Student: The target is a phage transcriptional activator of the RinA family, from Bacillales.

Target sequence: MQAVKLRKSTFKHVEAEICAYPEYQKEIKSIREEIINGQGEVDENFGAGKNSPREPGRPTEKIATRLVTNRRLRHLEEVTEAIEDVYNRLDDTQKKMVKLRYWNRESLGWEAIAYHCNIGRASAFRYREAIVQSIGERIGWK

Starting minibinder sequence: DISDEELIEELAEAARSIKNEEEFDAFLNRAYDILLEVDDDEFLQEIAARVLAEMEGSDRLAEVEFMFEDVVERKSDAAEQ

Backbone model:
Amino acid sequence: MQAVKLRKSTFKHVEAEICAYPEYQKEIKSIREEIINGQGEVDENFGAGKNSPREPGRPTEKIATRLVTNRRLRHLEEVTEAIEDVYNRLDDTQKKMVKLRYWNRESLGWEAIAYHCNIGRASAFRYREAIVQSIGERIGWK
Amino acid sequence: DISDEELIEELAEAARSIKNEEEFDAFLNRAYDILLEVDDDEFLQEIAARVLAEMEGSDRLAEVEFMFEDVVERKSDAAEQ
């Protein structure tokens, strides 16, 4: 008996987030590159004000602040980190299941996944529940 | 050759009498194959309602629900040809 169970609608939302993980990683990369590379110093000659021995507002400090405060980026990292934390603790069979179901161009049905992983259908369904529940708990959804 | 009522009762009784993981695995395998052969969506839903009622409060309820979902998904995929 699980101590904490997701509602069915939440369970399905967590699965949708798992499916989106590869696209989330691409989006994270894109957002970070946009913040780092897409905005240089507005006035490069402002630093040429050599009357001041210490120049405030360095580009690297501004970039670091934007990375920390970007709400979309923080959300995506929080979700992807939760997925990675659970995934990295899975055994090889469970990792294969996740890849075949959620990260494959053609998502396999669970009966086919059980066949490919050489496990029973009950085990496949039980692993589905455990993996999704664990990710939902790490994200903090109910 | 058995009637619709006999099939429902057979599956419901099998679900009711599962004692261990081996019997559960056998149940899922047999039920899945039978459900794939059911042409009538309304009959499929009736089987689901009866079997899931036997599983109320069971640790195995979710797995049986996943089985029915997977059967429905597979039938929907075949229908899109």
């Amino acid at each position: 008996m699980q101590a904490v169970k997701l509602r069915k609608s939440t369970f399905k939302h967590v699965e949708a987030e798992i499916c989106a993980y590869p696209e989330y990683q691409k989006e994270i990369k894109s957002i970070r590159e946009e913040i780092i590379n897409g905005q240089g110093e507005v006035d490069e000659n402002f630093g040429a004000g050599k009357n001041s021995p210490r120049e405030p507002g360095r580009p690297t400090e501004k970039i670091a602040t934007r990375l920390v405060t970007n709400r979309r980026l923080r959300h995506l990292e929080e979700v992807t980190e939760a997925i990675e934390d659970v995934y990295n603790r899975l055994d090889d069979t469970q990792k294969k299941m996740v890849k075949l179901r959620y990260w494959n161009r053609e998502s396999l049905g669970w009966e086919a996944i059980a066949y490919h992983c050489n496990i029973g259908r009950a085990s496949a369904f039980r692993y589905r529940e455990a993996i999704v529940q664990s990710i939902g708990e790490r994200i903090g959804w109910k | 050759d058995i009637s619709d009522e006999e099939l429902i009762e057979e599956l419901a009784e099998a679900a009711r009498s599962i004692k261990n993981e081996e019997e559960f695995d056998a149940f899922l395998n047999r039920a899945y194959d039978i459900l794939l052969e059911v042409d009538d969506d309304e009959f499929l839903q009736e089987i689901a309602a009866r079997v899931l009622a036997e599983m109320e409060g069971s640790d195995r309820l979710a797995e049986v629900e996943f089985m029915f979902e997977d059967v429905v998904e597979r039938k929907s995929d075949a229908a899109e040809q």

Tutor: All structures and binding changes here come from computer predictions, with no laboratory measurement.

Student: With isoleucine in place of the binder's Tyr32, would binding be predicted to weaken?

Tutor: Yes, greatly. Tyr32, on the binder's second helix, lies against the target's Glu111 and Arg121. The variant has no reliable modelled placement, but short, branched isoleucine probably cannot cover those long side chains as a ring does.

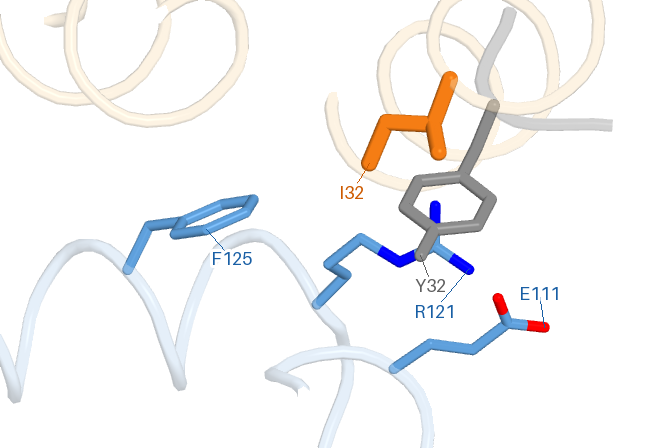
Isoleucine in place of Tyr32 near target Glu111, Arg121 and Phe125, with the old side chain gray, the new one orange and target residues blue. Only one of the repeated predictions is pictured each time, with dashes for its possible hydrogen bonds; the discussion ignores those that don't recur across predictions.

Student: Which way does predicted affinity move with arginine in place of Glu21 and tyrosine in place of Glu63?

Tutor: Sharply downward. Both glutamates form salt bridges with the target's Arg126, from the second and fourth helices respectively, and the variant's position is uncertain. Losing both charge partners may hurt, though neither substitution can be blamed individually.

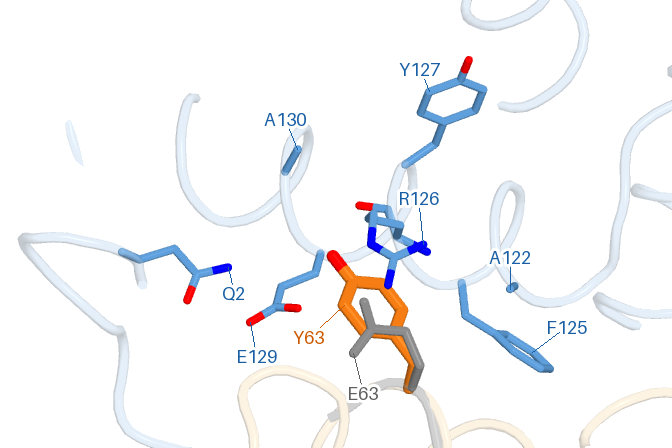
Tyrosine in place of Glu63, overlaid on the earlier pose, near target Phe125, Arg126 and Glu129.

Student: Is asparagine in place of Phe66 expected to harm or help the complex?

Tutor: To harm it badly. Phe66, on the fourth helix, nestles among the target's Phe11, Phe125, Arg128 and Glu129. No dependable arrangement emerges with asparagine, which is presumably too small and polar for this partly aromatic patch.

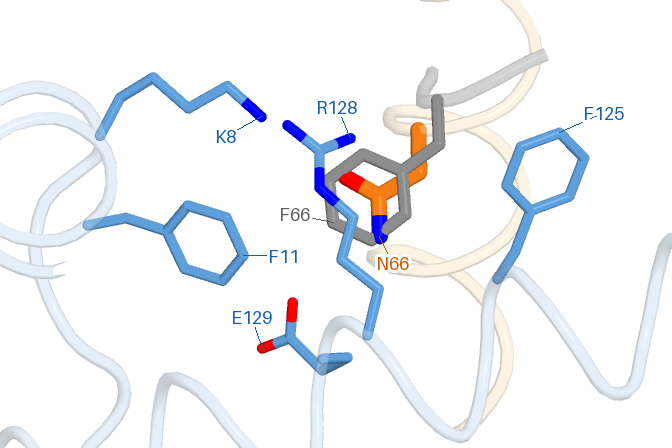
Asparagine in place of Phe66, near target Phe11, Phe125, Arg128 and Glu129.

Student: Would leucine in place of Phe66 bind less well than the baseline?

Tutor: Yes, far less well in the prediction, again without a clear docking position. Leucine is hydrophobic, so the ring's size and flat shape seem to matter beside the target's phenylalanines.

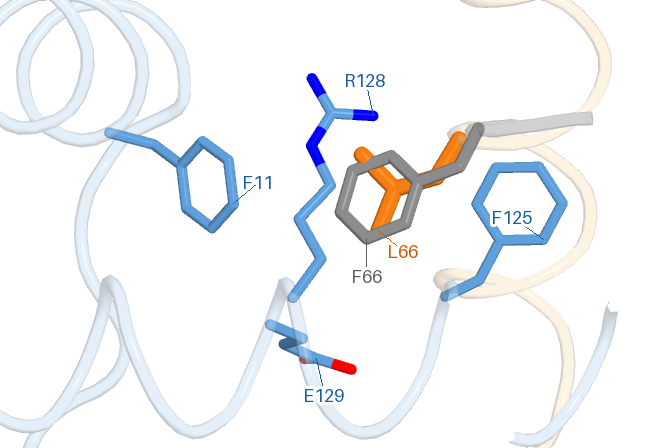
Leucine in place of Phe66, near target Phe11, Phe125, Arg128 and Glu129.

Student: Where does proline in place of Glu21 send predicted affinity?

Tutor: Strongly upward, making this the new baseline. Pro21 has no lasting target contact, but the binder's Asp25 takes over the salt bridge to target Arg126, and the binder's Asp59 gains a backbone hydrogen bond to target Lys5. Some contacts go, including binder Phe24 against target Ala122. Proline often suits the start of a helix, so it may help indirectly by settling the second helix.

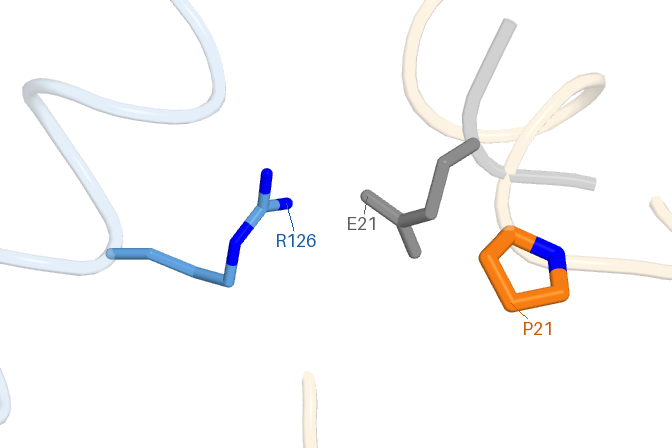
Proline in place of Glu21, with target Arg126.

Student: Is glutamine in place of Glu69 harmful or helpful?

Tutor: Very harmful, by prediction. Glu69, on the fourth helix, forms salt bridges with the target's Lys12 and Arg128. Glutamine has a similar shape but no charge, and the complex becomes uncertain, suggesting that this basic pair needs an acid.

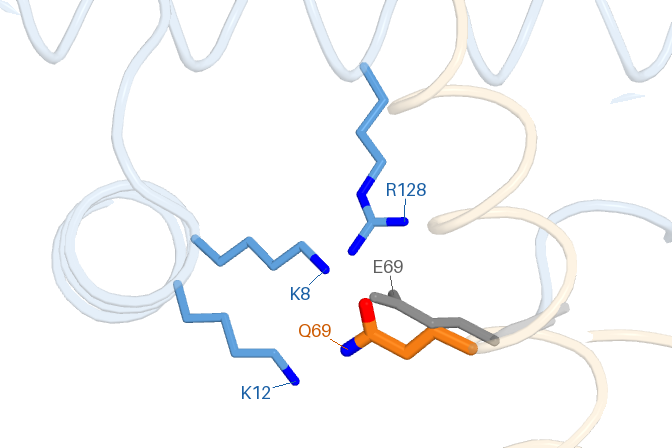
Glutamine in place of Glu69, near target Lys8, Lys12 and Arg128.

Student: On the Pro21 baseline, would leucine in place of Phe66 be expected to weaken binding?

Tutor: Yes, severely, with no trustworthy placement. Proline apparently cannot compensate for losing the ring between the target's Phe11 and Phe125.

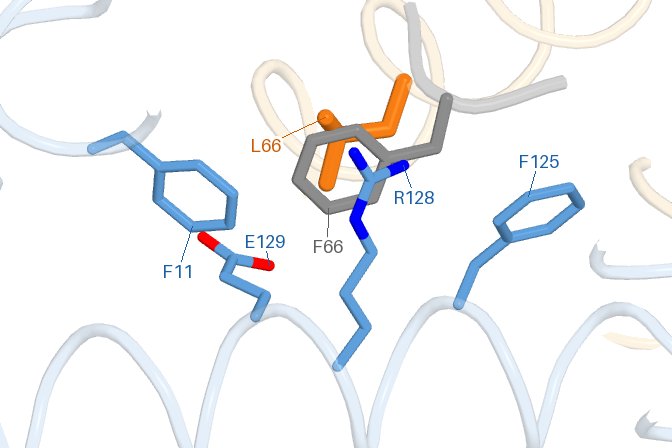
Leucine in place of Phe66, beside target Phe11, Phe125, Arg128 and Glu129.

Student: Predict the affinity shift with asparagine in place of Asp25 and phenylalanine in place of Glu63.

Tutor: It likely drops steeply. These acids are the baseline's salt bridge partners for target Arg126, and both replacements are neutral. That is a plausible cause, but the variant's docking is unresolved and the two effects cannot be separated here.

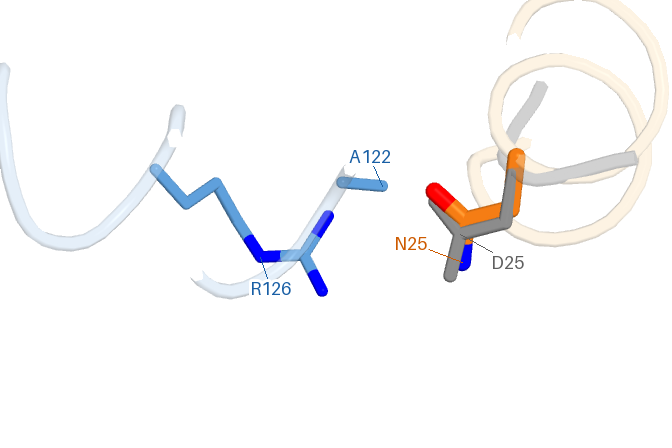
Asparagine in place of Asp25, overlaid on the earlier pose, near target Ala122 and Arg126.

Student: Does alanine in place of Arg74 help or harm?

Tutor: It is predicted to do great harm, leaving no convincing arrangement. Arg74, on the fourth helix, pairs with the target's Glu111. That salt bridge seems to outweigh any repulsion from the target's nearby Arg121.

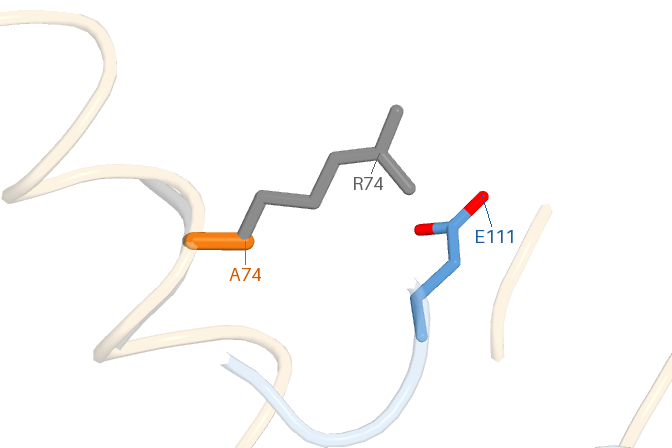
Alanine in place of Arg74, with target Glu111.

Student: Would proline in place of Asp33, with lysine in place of Ala62, bind less well?

Tutor: Yes, much less well as modelled, with no settled position. Asp33 forms a salt bridge with target Arg121, while Ala62 touches target Glu129. Proline removes that charge and could distort the second helix from within, but this round cannot separate its effect from lysine's.

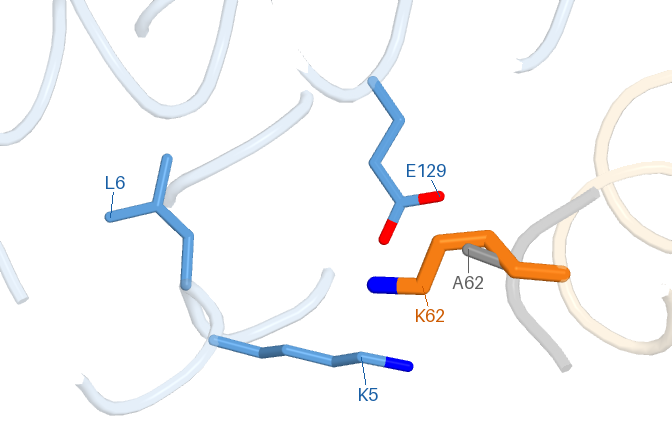
Lysine in place of Ala62, near target Lys5, Leu6 and Glu129.

Student: In which direction does lysine in place of Glu73 move affinity?

Tutor: Downward in the prediction, though less drastically. Glu73, on the fourth helix, pairs with target Arg101, whereas lysine only rests against target Gly109. The binder's Leu28 also loses contact with target Phe125. Reversing the charge probably turns attraction to Arg101 into repulsion.

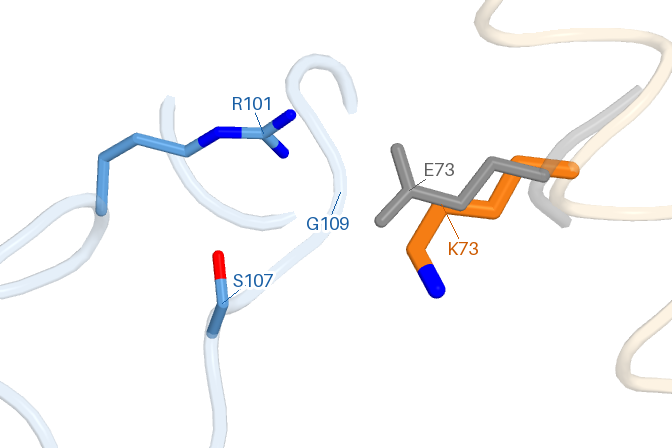
Lysine in place of Glu73, near target Arg101, Ser107 and Gly109.

Student: Is glutamine in place of Met67 good or bad for the complex?

Tutor: Very bad, the prediction says, and no firm binding geometry appears. Met67, on the fourth helix, presses against target Phe125. Glutamine is about as long, so its polar tip is the likely mismatch with that ring.

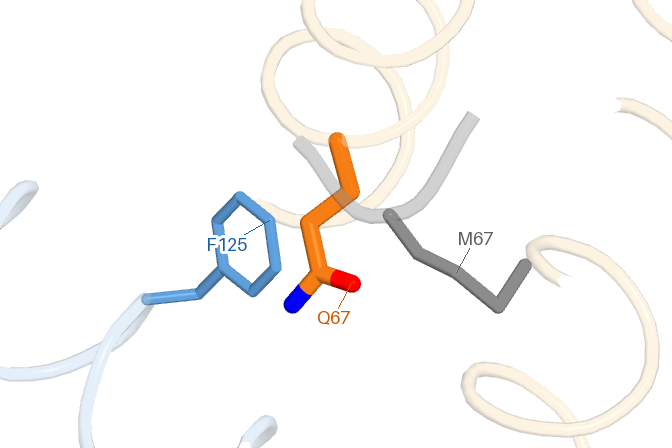
Glutamine in place of Met67, with target Phe125.

Student: Would arginine in place of Ala62, with glutamine in place of Glu63, bind less well than the baseline?

Tutor: No, it is predicted to bind better, and both carry forward. Arg62 keeps the contact with target Glu129 and adds a hydrogen bond to the backbone of target Leu6. Gln63 still lies against the target's Phe125 and Arg126. It gives up the salt bridge to Arg126 but hydrogen bonds to Glu129, where glutamate faced a like charge. Either substitution, or both, could explain the gain.

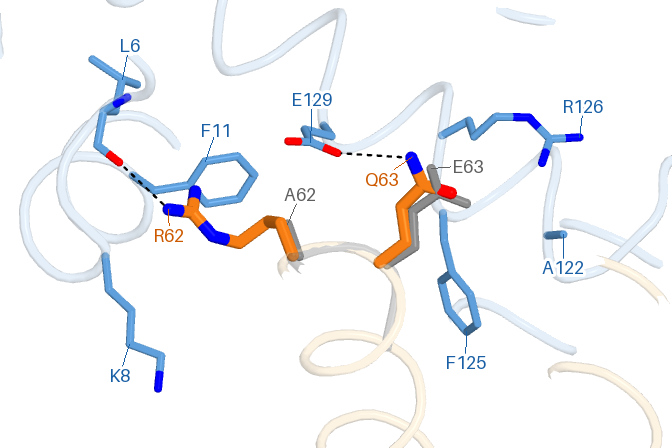
Arginine in place of Ala62 and glutamine in place of Glu63, near target Leu6, Phe125, Arg126 and Glu129.

Student: How does predicted affinity respond to leucine in place of Arg62?

Tutor: It falls sharply. Leucine touches the target's Lys8, Phe11 and Glu129 but cannot hydrogen bond to the Leu6 backbone. The binder's Gln63 and Phe66 also lose their contacts with Glu129. The added nonpolar contact appears a poor trade for this polar network.

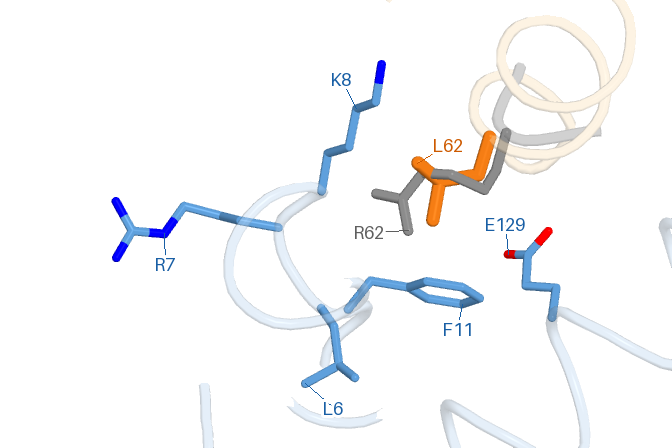
Leucine in place of Arg62, near target Leu6, Lys8, Phe11 and Glu129.

Student: Is asparagine in place of Tyr32 helpful or harmful?

Tutor: Very harmful in the modelled complex. Asparagine still touches target Arg121 but loses tyrosine's packing and hydrogen bond with target Glu111. The binder's Asp25 also loses its salt bridge. Together with isoleucine's result, this suggests a need for tyrosine's reach and ring.

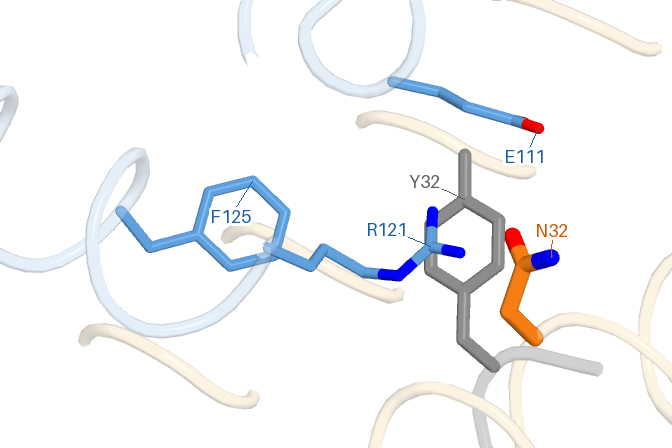
Asparagine in place of Tyr32, near target Glu111, Arg121 and Phe125.

Student: Would asparagine in place of Asp25, on its own, weaken binding?

Tutor: Yes, predicted binding is much weaker. Asparagine hydrogen bonds to the backbone of the target's Arg121 and Ala122, but the salt bridge to Arg126 disappears, as does the one from binder Asp33 to Arg121. With position 63 now neutral, Asp25's charge may be especially valuable.

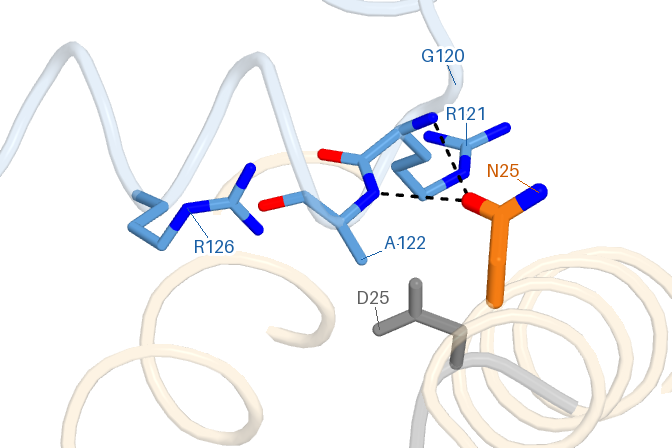
Asparagine in place of Asp25, near target Gly120, Arg121, Ala122 and Arg126.

Student: Which way should affinity go with valine in place of Leu28?

Tutor: Upward, by prediction, and valine joins the baseline. It touches the same target residues as leucine: Arg121, Ala122 and Phe125. The binder's Phe24 regains contact with Ala122. A smaller side chain may let the second helix sit more snugly, though the contacts barely explain the gain.

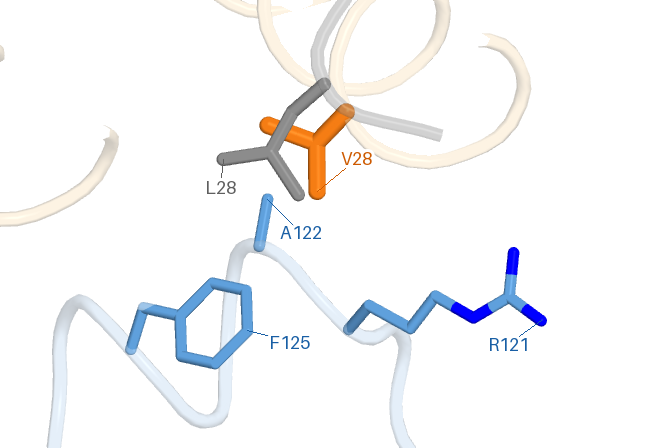
Valine in place of Leu28, near target Arg121, Ala122 and Phe125.

Student: Does isoleucine in place of Glu69 harm or help?

Tutor: The expected harm is large. The salt bridges to the target's Lys12 and Arg128 vanish, and isoleucine finds no stable contact. Binder Glu73 also loses its pairing with target Arg101. As with glutamine, the missing charge is the likely cause.

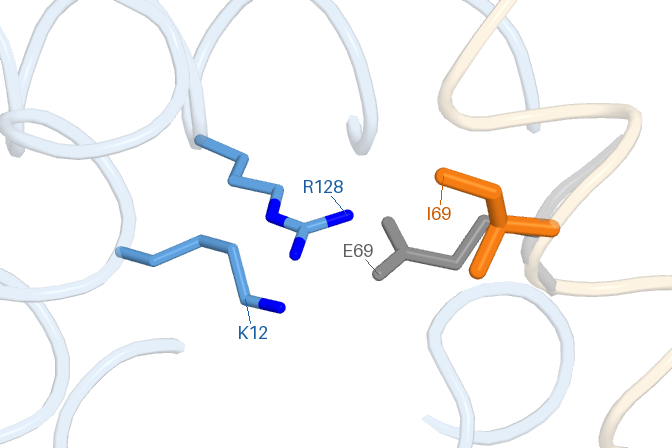
Isoleucine in place of Glu69, with target Lys12 and Arg128.

Student: Would glutamine in place of Asp70 bind less well?

Tutor: Yes, far less well in the prediction. Asp70, on the fourth helix, hydrogen bonds to the backbone of the target's Trp110 and Glu111. Glutamine keeps only the bond to Trp110. A short, charged side chain probably fits those adjacent backbone groups better.

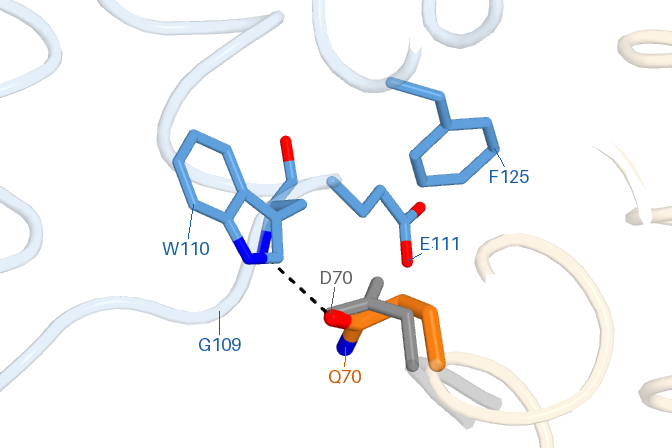
Glutamine in place of Asp70, near target Gly109, Trp110, Glu111 and Phe125.

Student: Which design comes out best overall?

Tutor: The one carrying Pro21, Val28, Arg62 and Gln63. Its interface is confidently modelled, and it is predicted to bind far better than the starting design.

Final sequence: DISDEELIEELAEAARSIKNPEEFDAFVNRAYDILLEVDDDEFLQEIAARVLAEMEGSDRLRQVEFMFEDVVERKSDAAEQ

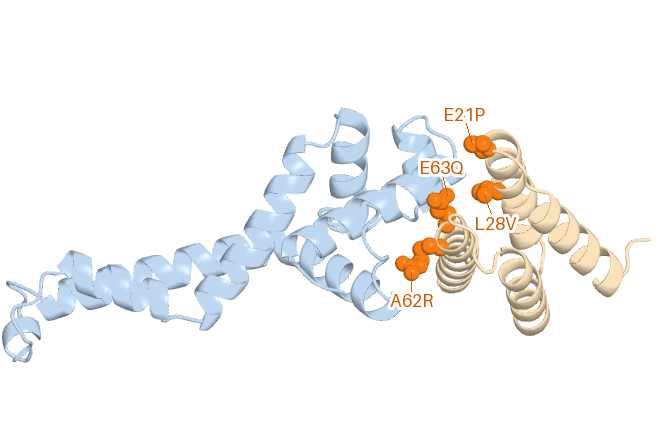
The final complex, with the target pale blue, the binder pale orange and side chains that differ from the start as orange spheres.

Student: What does this target want from a binder?

Tutor: The predictions favor a hydrophobic core around the target's Phe125, supplied by the binder's second and fourth helices: aromatic rings at 32 and 66, methionine at 67 and compact valine at 28.

Around that core they favor matched charges. The binder's Asp25 meets target Arg126, Glu69 meets target Lys12 and Arg128, Glu73 meets target Arg101, and Arg74 meets target Glu111. Binder Asp33 pairs with target Arg121, though it is never changed alone. The target's backbone offers hydrogen bonds to binder Asp70 and Arg62. Arg62 and Gln63 together suit the region near target Glu129, and Pro21 appears to help indirectly.

The predictions argue against shrinking the rings, making position 67 polar, neutralizing or reversing the charges at 25, 69, 73 and 74, and trading the hydrogen bonds at 62 or 70 for extra packing.